A methionine lies in one of the helices of this site, with leucine and isoleucine side chains nearby and a ring of charged residues around them. It belongs to our target, a class I SAM-dependent methyltransferase from the TACK group of archaea. The binder is a nanobody, numbered sequentially along its chain.

Target sequence: MKVFYKPSKIDVMMKYNLTSRGYDELYGEEQIEKCLEVRREIKTLKDKTVLDIGCGTGIIEGMLLEAKHIIGLDISIEMIKIAKNKYKGDYVISWINADAENLPIKSESIDISLMITVMQNIPNPLNALREIERTLKIGGEAIVTYPKAHYKPEEILEDTSKLEFLKNIGFKTTCTKDIIVKLKNGGIGKRNLYKD

Starting nanobody: QVQLVESGGGLVQAGDSLTLSCAASGRTHIINFMGWFRQHPGKEREFVASINSFGGRTYYADSVKGRFTISRDDVKNMVYLQMNSLKPEDTAVYYCAAALPGYNPRDPEGYLYWGQGTQVTVSS

Folding the sequences together gives this model.
């Protein structure tokens, strides 16, 4: 479980290892509004398995509780501990400490993947997008957000055009600080049926 | 940013039913859970019931499960607690509370907005 984060990001996350309420108050209203906007892009959670990549302390998980299964994944074990404690009890949430560039998730097993305000902190963003592509079921969708301060729509289109099966199906430039991108696994590419 | 106003408390006899209401106003779109807590004299607030704004999933304390029902009216921004088969040990001040996303629905520390409370007294 070796991960390449920018050193300042790791130091900040360690510094804010407070109670879950203290952490959420620091990232507060703006992060909640981003999560609400992402939630509106999801039409149904019934019978869905949802993967939240970079889940932090689990802000959006409270909006996803009707899903069949939720997987919260973060590089920080301290964030996972906070999130797990917040949702202990009768929730159907699994928590994984892992790297977005190498997901410990079976291929074609996820219905909906989320990555909210995480892309700017990933050393090799295309690797994370390829892992989303690999783990999504055919017809599965991903919602990925990009901070406007770091990305323009043209750059996002260029990066997503490099994906073989995962197609950009829309942009939303809302009044939040992030661009919301919807992607769908079309499953159009060939697979070697004799190679297993 | 969110204001909560409870109503419906009062004095009833054991076995009676009572409905509490909670009106929410302000920035209600950010609320993830609306819940009811109660406080017995000299005790800390304890969880009673809550309802999720995203799909209406409900949670109950074991002590009230099967007797109390939480519900909501999204158009009116109202949450209700129907309390049936009331017992003297249900006597408490009942508080409406609201939590933002990312908080445990059962933990009072996760609720940022609180009403003033309404007294429920159940006599034998």

All structures here are computed, and every change in binding is a model's judgment of the interface, with nothing measured.

That methionine is M63. At the start, the nanobody reaches it with F54 from CDR2 and P101 from CDR3. CDR1 faces the target's E29 and E33, while the rest of CDR3 extends toward its K86, D90 and Y91. Each design alters the working design, meaning the best so far, and is compared with it.

We begin with F54I, replacing a ring that rests against the target's L36, R39 and M63. The result is a far poorer predicted binder, with no reliable docking arrangement. Isoleucine is hydrophobic too, but its shorter, branched shape probably cannot cover the same surface.

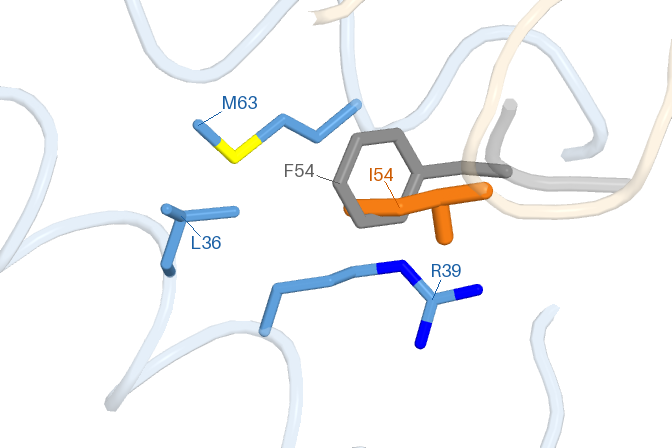
F54I beside the target's L36, R39 and M63, with the old side chain in gray, the new one in orange and target residues in blue. Only one of the repeated predictions is pictured each time, with dashes for its possible hydrogen bonds; a bond that most other predictions lack is treated as absent in the text.

H29V changes a CDR1 histidine that hydrogen bonds to the target's E33. Predicted binding is much worse, and the model cannot place the nanobody with confidence. Valine has no polar group to offer a carboxylate, which may explain the loss.

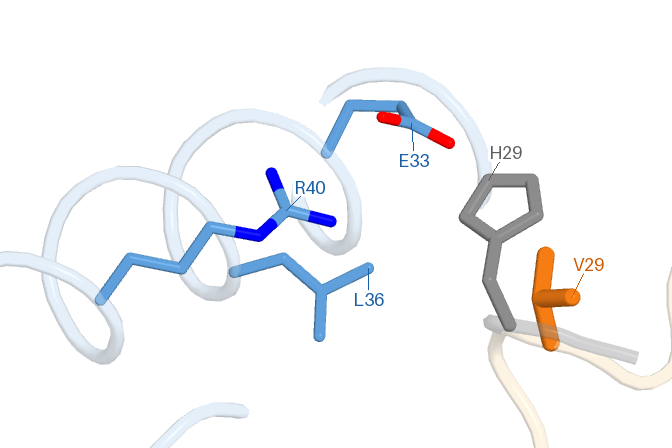
H29V with the target's E33, L36 and R40.

In CDR3, G102 uses its backbone to hydrogen bond with the target's K86. G102Q adds a long polar side chain there, and the design is predicted to bind worse. Its position on the target becomes uncertain. Perhaps there is little room, or the loop needs a bend that glycine makes most easily.

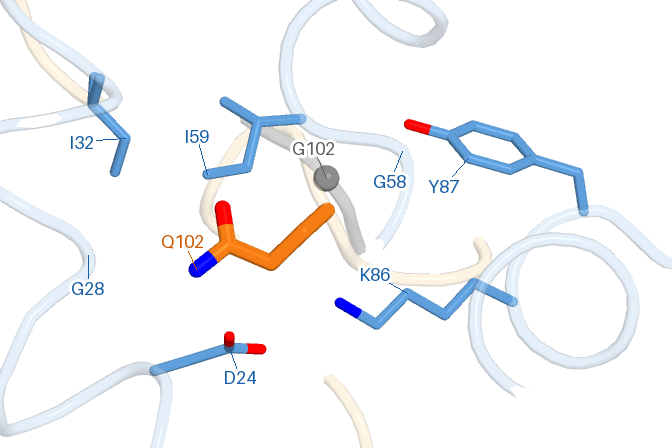
G102Q among the target's D24, G28, I32, G58, I59, K86 and Y87.

G102A adds only a methyl group to the same K86-bonded glycine. This is also a poorer predicted binder, again without a convincing placement. That so small an addition hurts suggests the loop depends on glycine's compactness or backbone freedom.

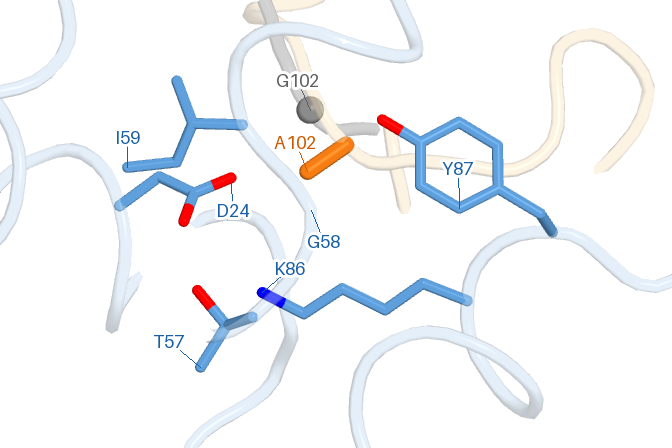
G102A near the target's D24, T57, G58, I59, K86 and Y87.

Farther along CDR3, P105F replaces a proline that leans on the target's Y91. It is predicted to bind better and becomes the working design. F105 now lies against the target's Y87, and neighboring R106 gains a hydrogen bond to the backbone of target K88, although the nanobody's L112 leaves target R21. The aromatic pairing likely helps, and removing proline may let the loop settle differently.

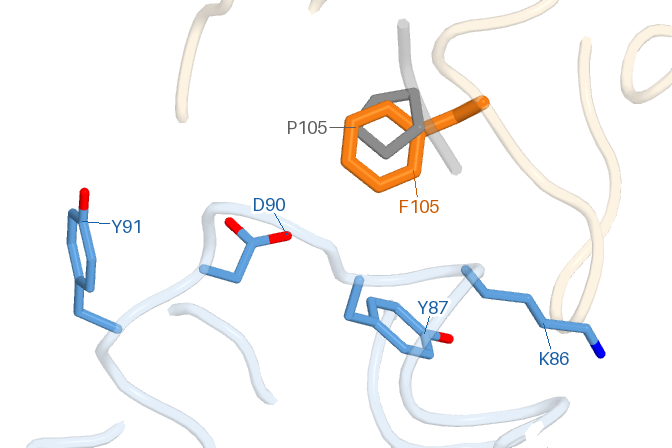
P105F with the target's K86, Y87, D90 and Y91.

The next design pairs F54L with F105Q, removing the ring on the target's L36, R39 and M63 along with the ring on its Y87. Predicted binding falls sharply, and no dependable complex emerges. Both substitutions give up flat nonpolar surface, a plausible cause, but their shares cannot be separated.

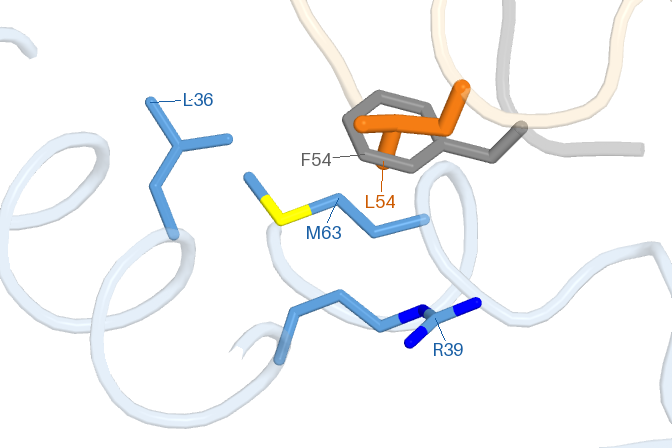
F54L beside the target's L36, R39 and M63.

G102I puts a branched hydrophobe at the glycine whose backbone bonds to target K86. The design is a poorer predicted binder. I102 does find the target's G28, I32 and I59, and the nanobody's P101 and F105 pick up K86, but the whole binder shifts. N32 loses its bond to the backbone of target G62, and F54 loses target R39. Making room for a side chain seems to cost more than the new packing returns.

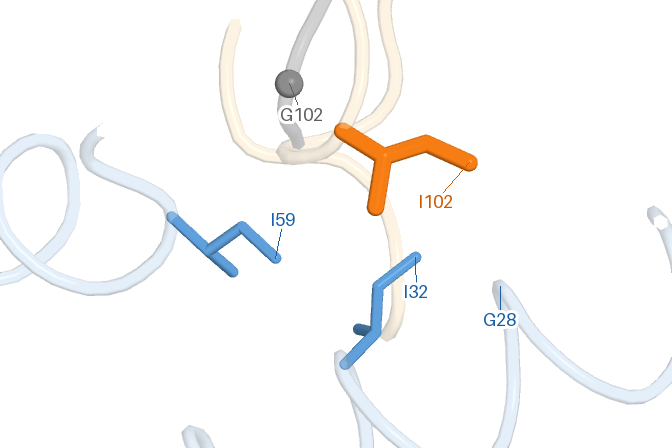
G102I with the target's G28, I32 and I59, the old binder laid onto the new pose.

F33L and G55S arrive together. The nanobody's F33 only grazes the target's G62 and L65, and G55 just brushes its E66. This design is predicted to bind far worse, with no trustworthy placement. Such light contacts do not explain the drop, though either residue might support the shape of its loop.

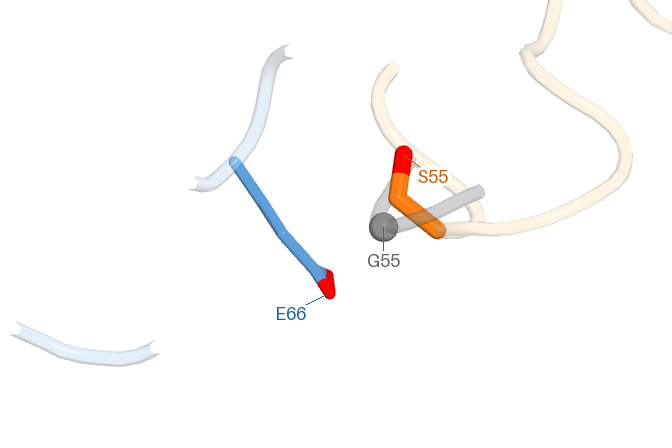
G55S next to the target's E66.

F54V puts a small branched side chain in place of the ring on target L36, R39 and M63. It makes a much poorer predicted binder, which the model fails to dock convincingly. As with isoleucine, hydrophobic character without the ring's breadth appears insufficient.

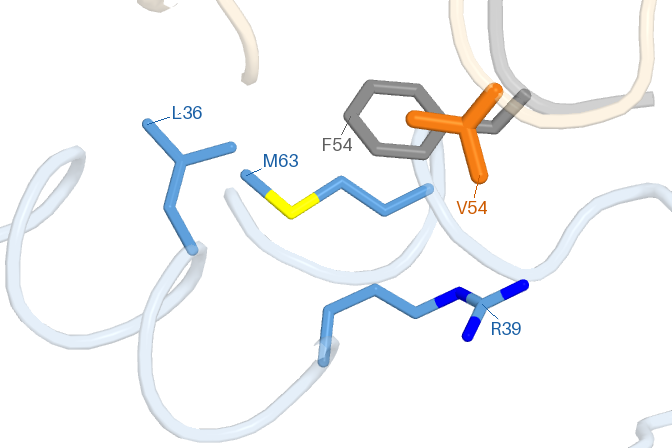
F54V beside the target's L36, R39 and M63.

Back in CDR3, N104R is combined with D107E. N104 sits at the fringe of the target's N85 and K86, while D107 has no consistent partner. The pair is predicted to bind better and is carried forward. R104 lies against K86, presumably through the nonpolar stretches of these like-charged side chains, and E107 stays unengaged. F105 adds the target's L65 and D90, while Y59 loses a hydrogen bond to D90. Closer CDR3 packing may be the reason, though neither substitution is tested alone.

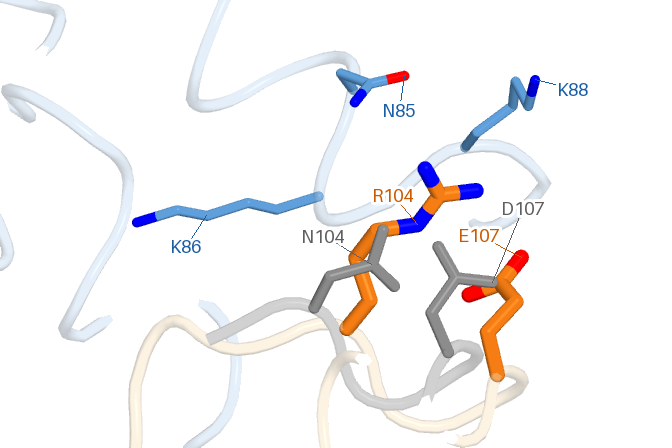
N104R and D107E, with the target's N85, K86 and K88.

R104G and R106L remove two arginines. The first rests on target K86, and the second forms a salt bridge with target D90 and a hydrogen bond to the K88 backbone. The design is predicted to bind worse. G104 and L106 hardly reach the target, F105 lets go of L65 and D90, and N32 loses its bond to target G62. The nanobody's R57 and Y59 take up D90, apparently without making up for the loosened CDR3.

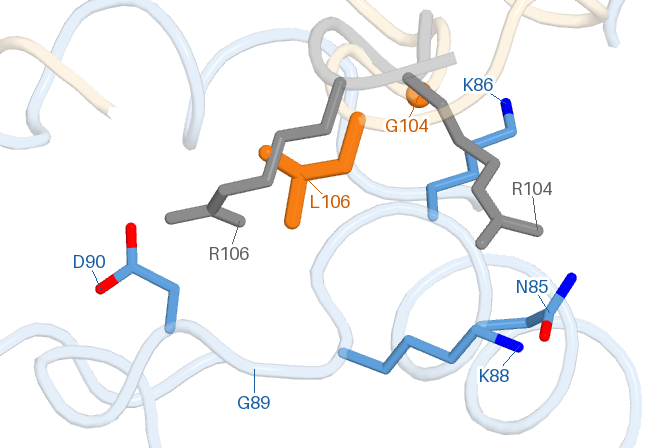
R106L and R104G, with the target's N85, K86, K88, G89 and D90.

Next come N32D and G55H. The nanobody's N32 sits against target G62 and hydrogen bonds to its backbone, while G55 skims target E66. The outcome is a far poorer predicted binder whose placement is unresolved. Aspartate lacks asparagine's amide donor and would put a charge near the target backbone, but histidine's bulk could equally be responsible.

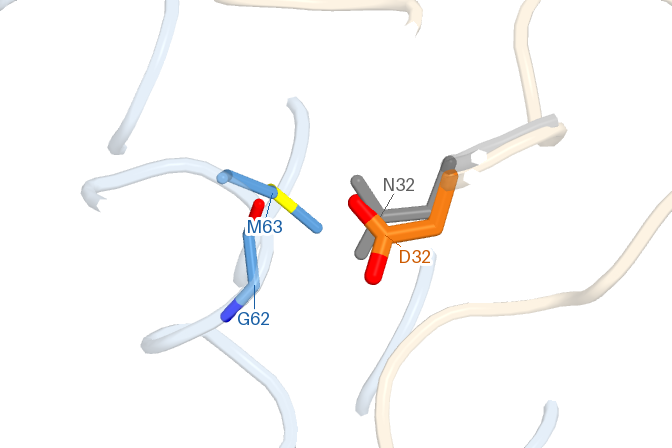
N32D with the target's G62 and M63, the variant laid onto the earlier design's pose.

R57P changes a CDR2 arginine that, in the working design, hydrogen bonds to the backbone of target L65 and, through its own backbone, to target E66. The proline version is a better predicted binder, and we keep it. P57 nestles against L65, while Y59 packs against target D90 and bonds to it again. F33 and F105 both leave L65, and F105 also leaves D90. A compact nonpolar ring plausibly suits the leucine, and may stiffen CDR2 as well.

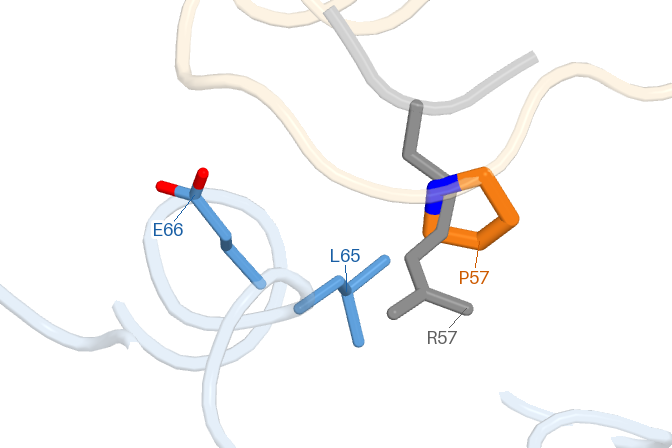
R57P beside the target's L65 and E66.

F54R swaps the ring on target L36, R39 and M63 for a long, positively charged side chain. It is predicted to bind much worse, and the model finds no secure fit. Besides losing the ring, it would bring a charge next to R39 and onto a largely oily patch.

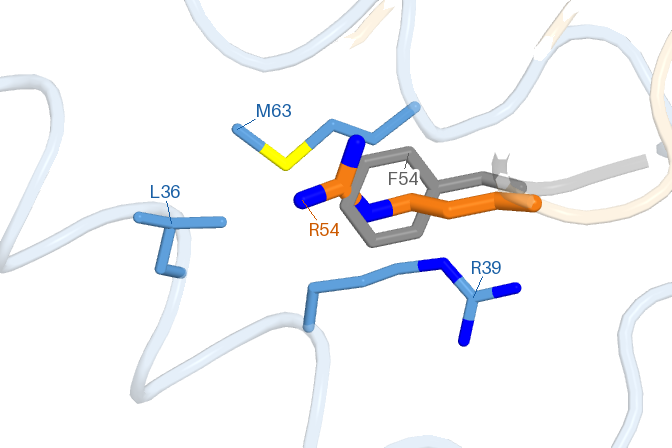
F54R with the target's L36, R39 and M63, the variant laid onto the earlier design's pose.

M34V and Y103R alter peripheral positions: M34 makes no lasting contact, and Y103 only glances off the target's I32. Together they give a better predicted binder, which becomes the working design. Neither new side chain holds on to the target, and the nanobody's I30 loses touch with target L36, so the contacts leave the gain unexplained.

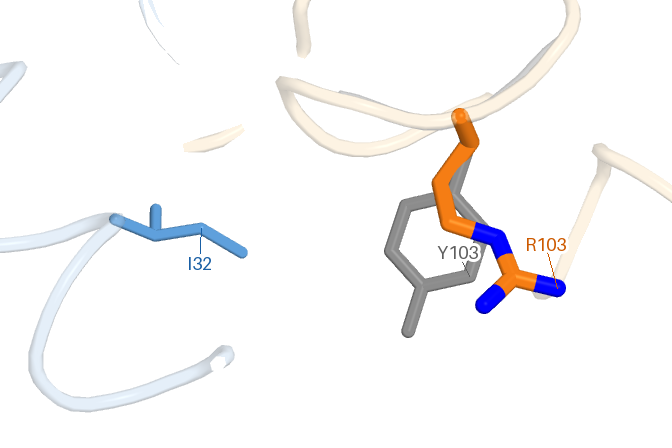
Y103R near the target's I32.

F33L is now paired with R106H. F33 lightly touches the target's G62 and L65, while R106 holds its D90 and the backbone of K88. Predicted binding is far worse. L33 has no stable contact, and H106 scarcely reaches D90. Three other links disappear: N52 to target G62, G102 to target K86 and F105 to target Y87. Shorter and mostly uncharged, histidine is probably a weak stand-in for arginine, but F33L has now appeared in two large declines and may contribute.

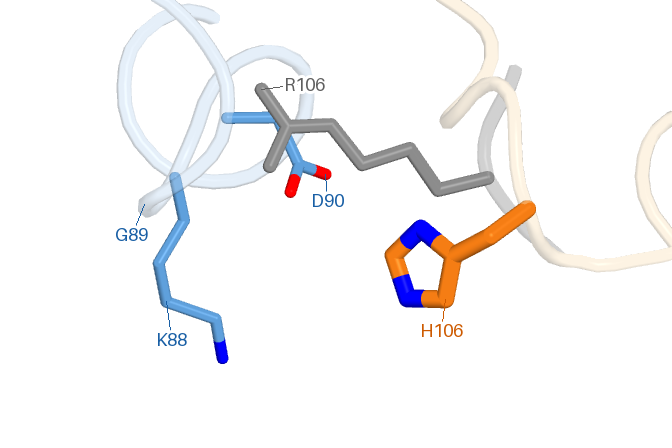
R106H with the target's K88, G89 and D90.

P108A replaces a CDR3 proline that has no regular contact with the target. Predicted binding is about the same, and the working design keeps its proline. Alanine also stays clear of the target, suggesting that little depends on this ring.

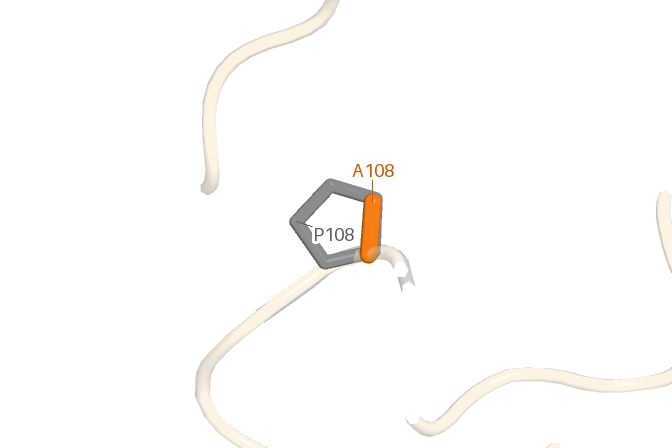
P108A, with no target residue close enough to be drawn.

F54Y and P57A change the ring on target L36, R39 and M63 and the proline on target L65. The design is predicted to bind worse. Y54 retains R39 and M63 but loses L36, A57 comes away from L65, and Y59 releases target D90. In exchange, G55 bonds through its backbone to target E66, and F105 returns to L65 and D90. The milder decline than with other replacements of F54 hints that an aromatic ring preserves part of the fit, although either substitution could cause the loss.

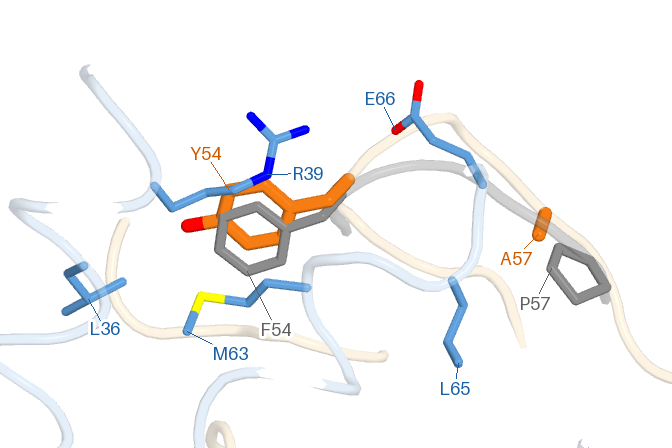
F54Y and P57A, with the target's L36, R39, M63, L65 and E66.

The best design overall carries M34V, R57P, Y103R, N104R, P105F and D107E. It is a far better predicted binder than the starting nanobody, and its modelled interface is confident.

Final nanobody: QVQLVESGGGLVQAGDSLTLSCAASGRTHIINFVGWFRQHPGKEREFVASINSFGGPTYYADSVKGRFTISRDDVKNMVYLQMNSLKPEDTAVYYCAAALPGRRFREPEGYLYWGQGTQVTVSS

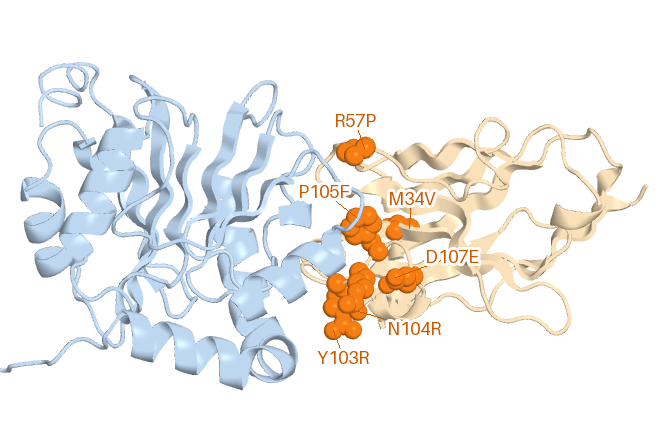
The whole final complex, with the target in pale blue, the binder in pale orange and side chains that differ from the start as orange spheres.

The predictions favor a binder that covers the target's nonpolar center and secures the polar edges. The clearest preference is phenylalanine at binder position 54, spread across target L36, R39 and M63. Beside it, the binder's L100 and P101 cover target I32, with P101 also on M63. Proline at 57 suits target L65, and phenylalanine at 105 suits target Y87.

On the polar side, the favored design bonds N32 and N52 to the backbone of target G62, and G102 to target K86, with R104 alongside. R106 reaches both the K88 backbone and D90, which also accepts a bond from the binder's Y59. R27 pairs with target E33. Histidine is preferred over valine at binder position 29, even though its original bond is not among the final contacts.

The predictions argue against aliphatic or charged replacements for F54 and against adding a side chain at 102, even one that makes new contacts. Changes to the binder's N32, F33, G55 and R106 also call for caution, though these appear only in paired substitutions, so their individual costs remain uncertain.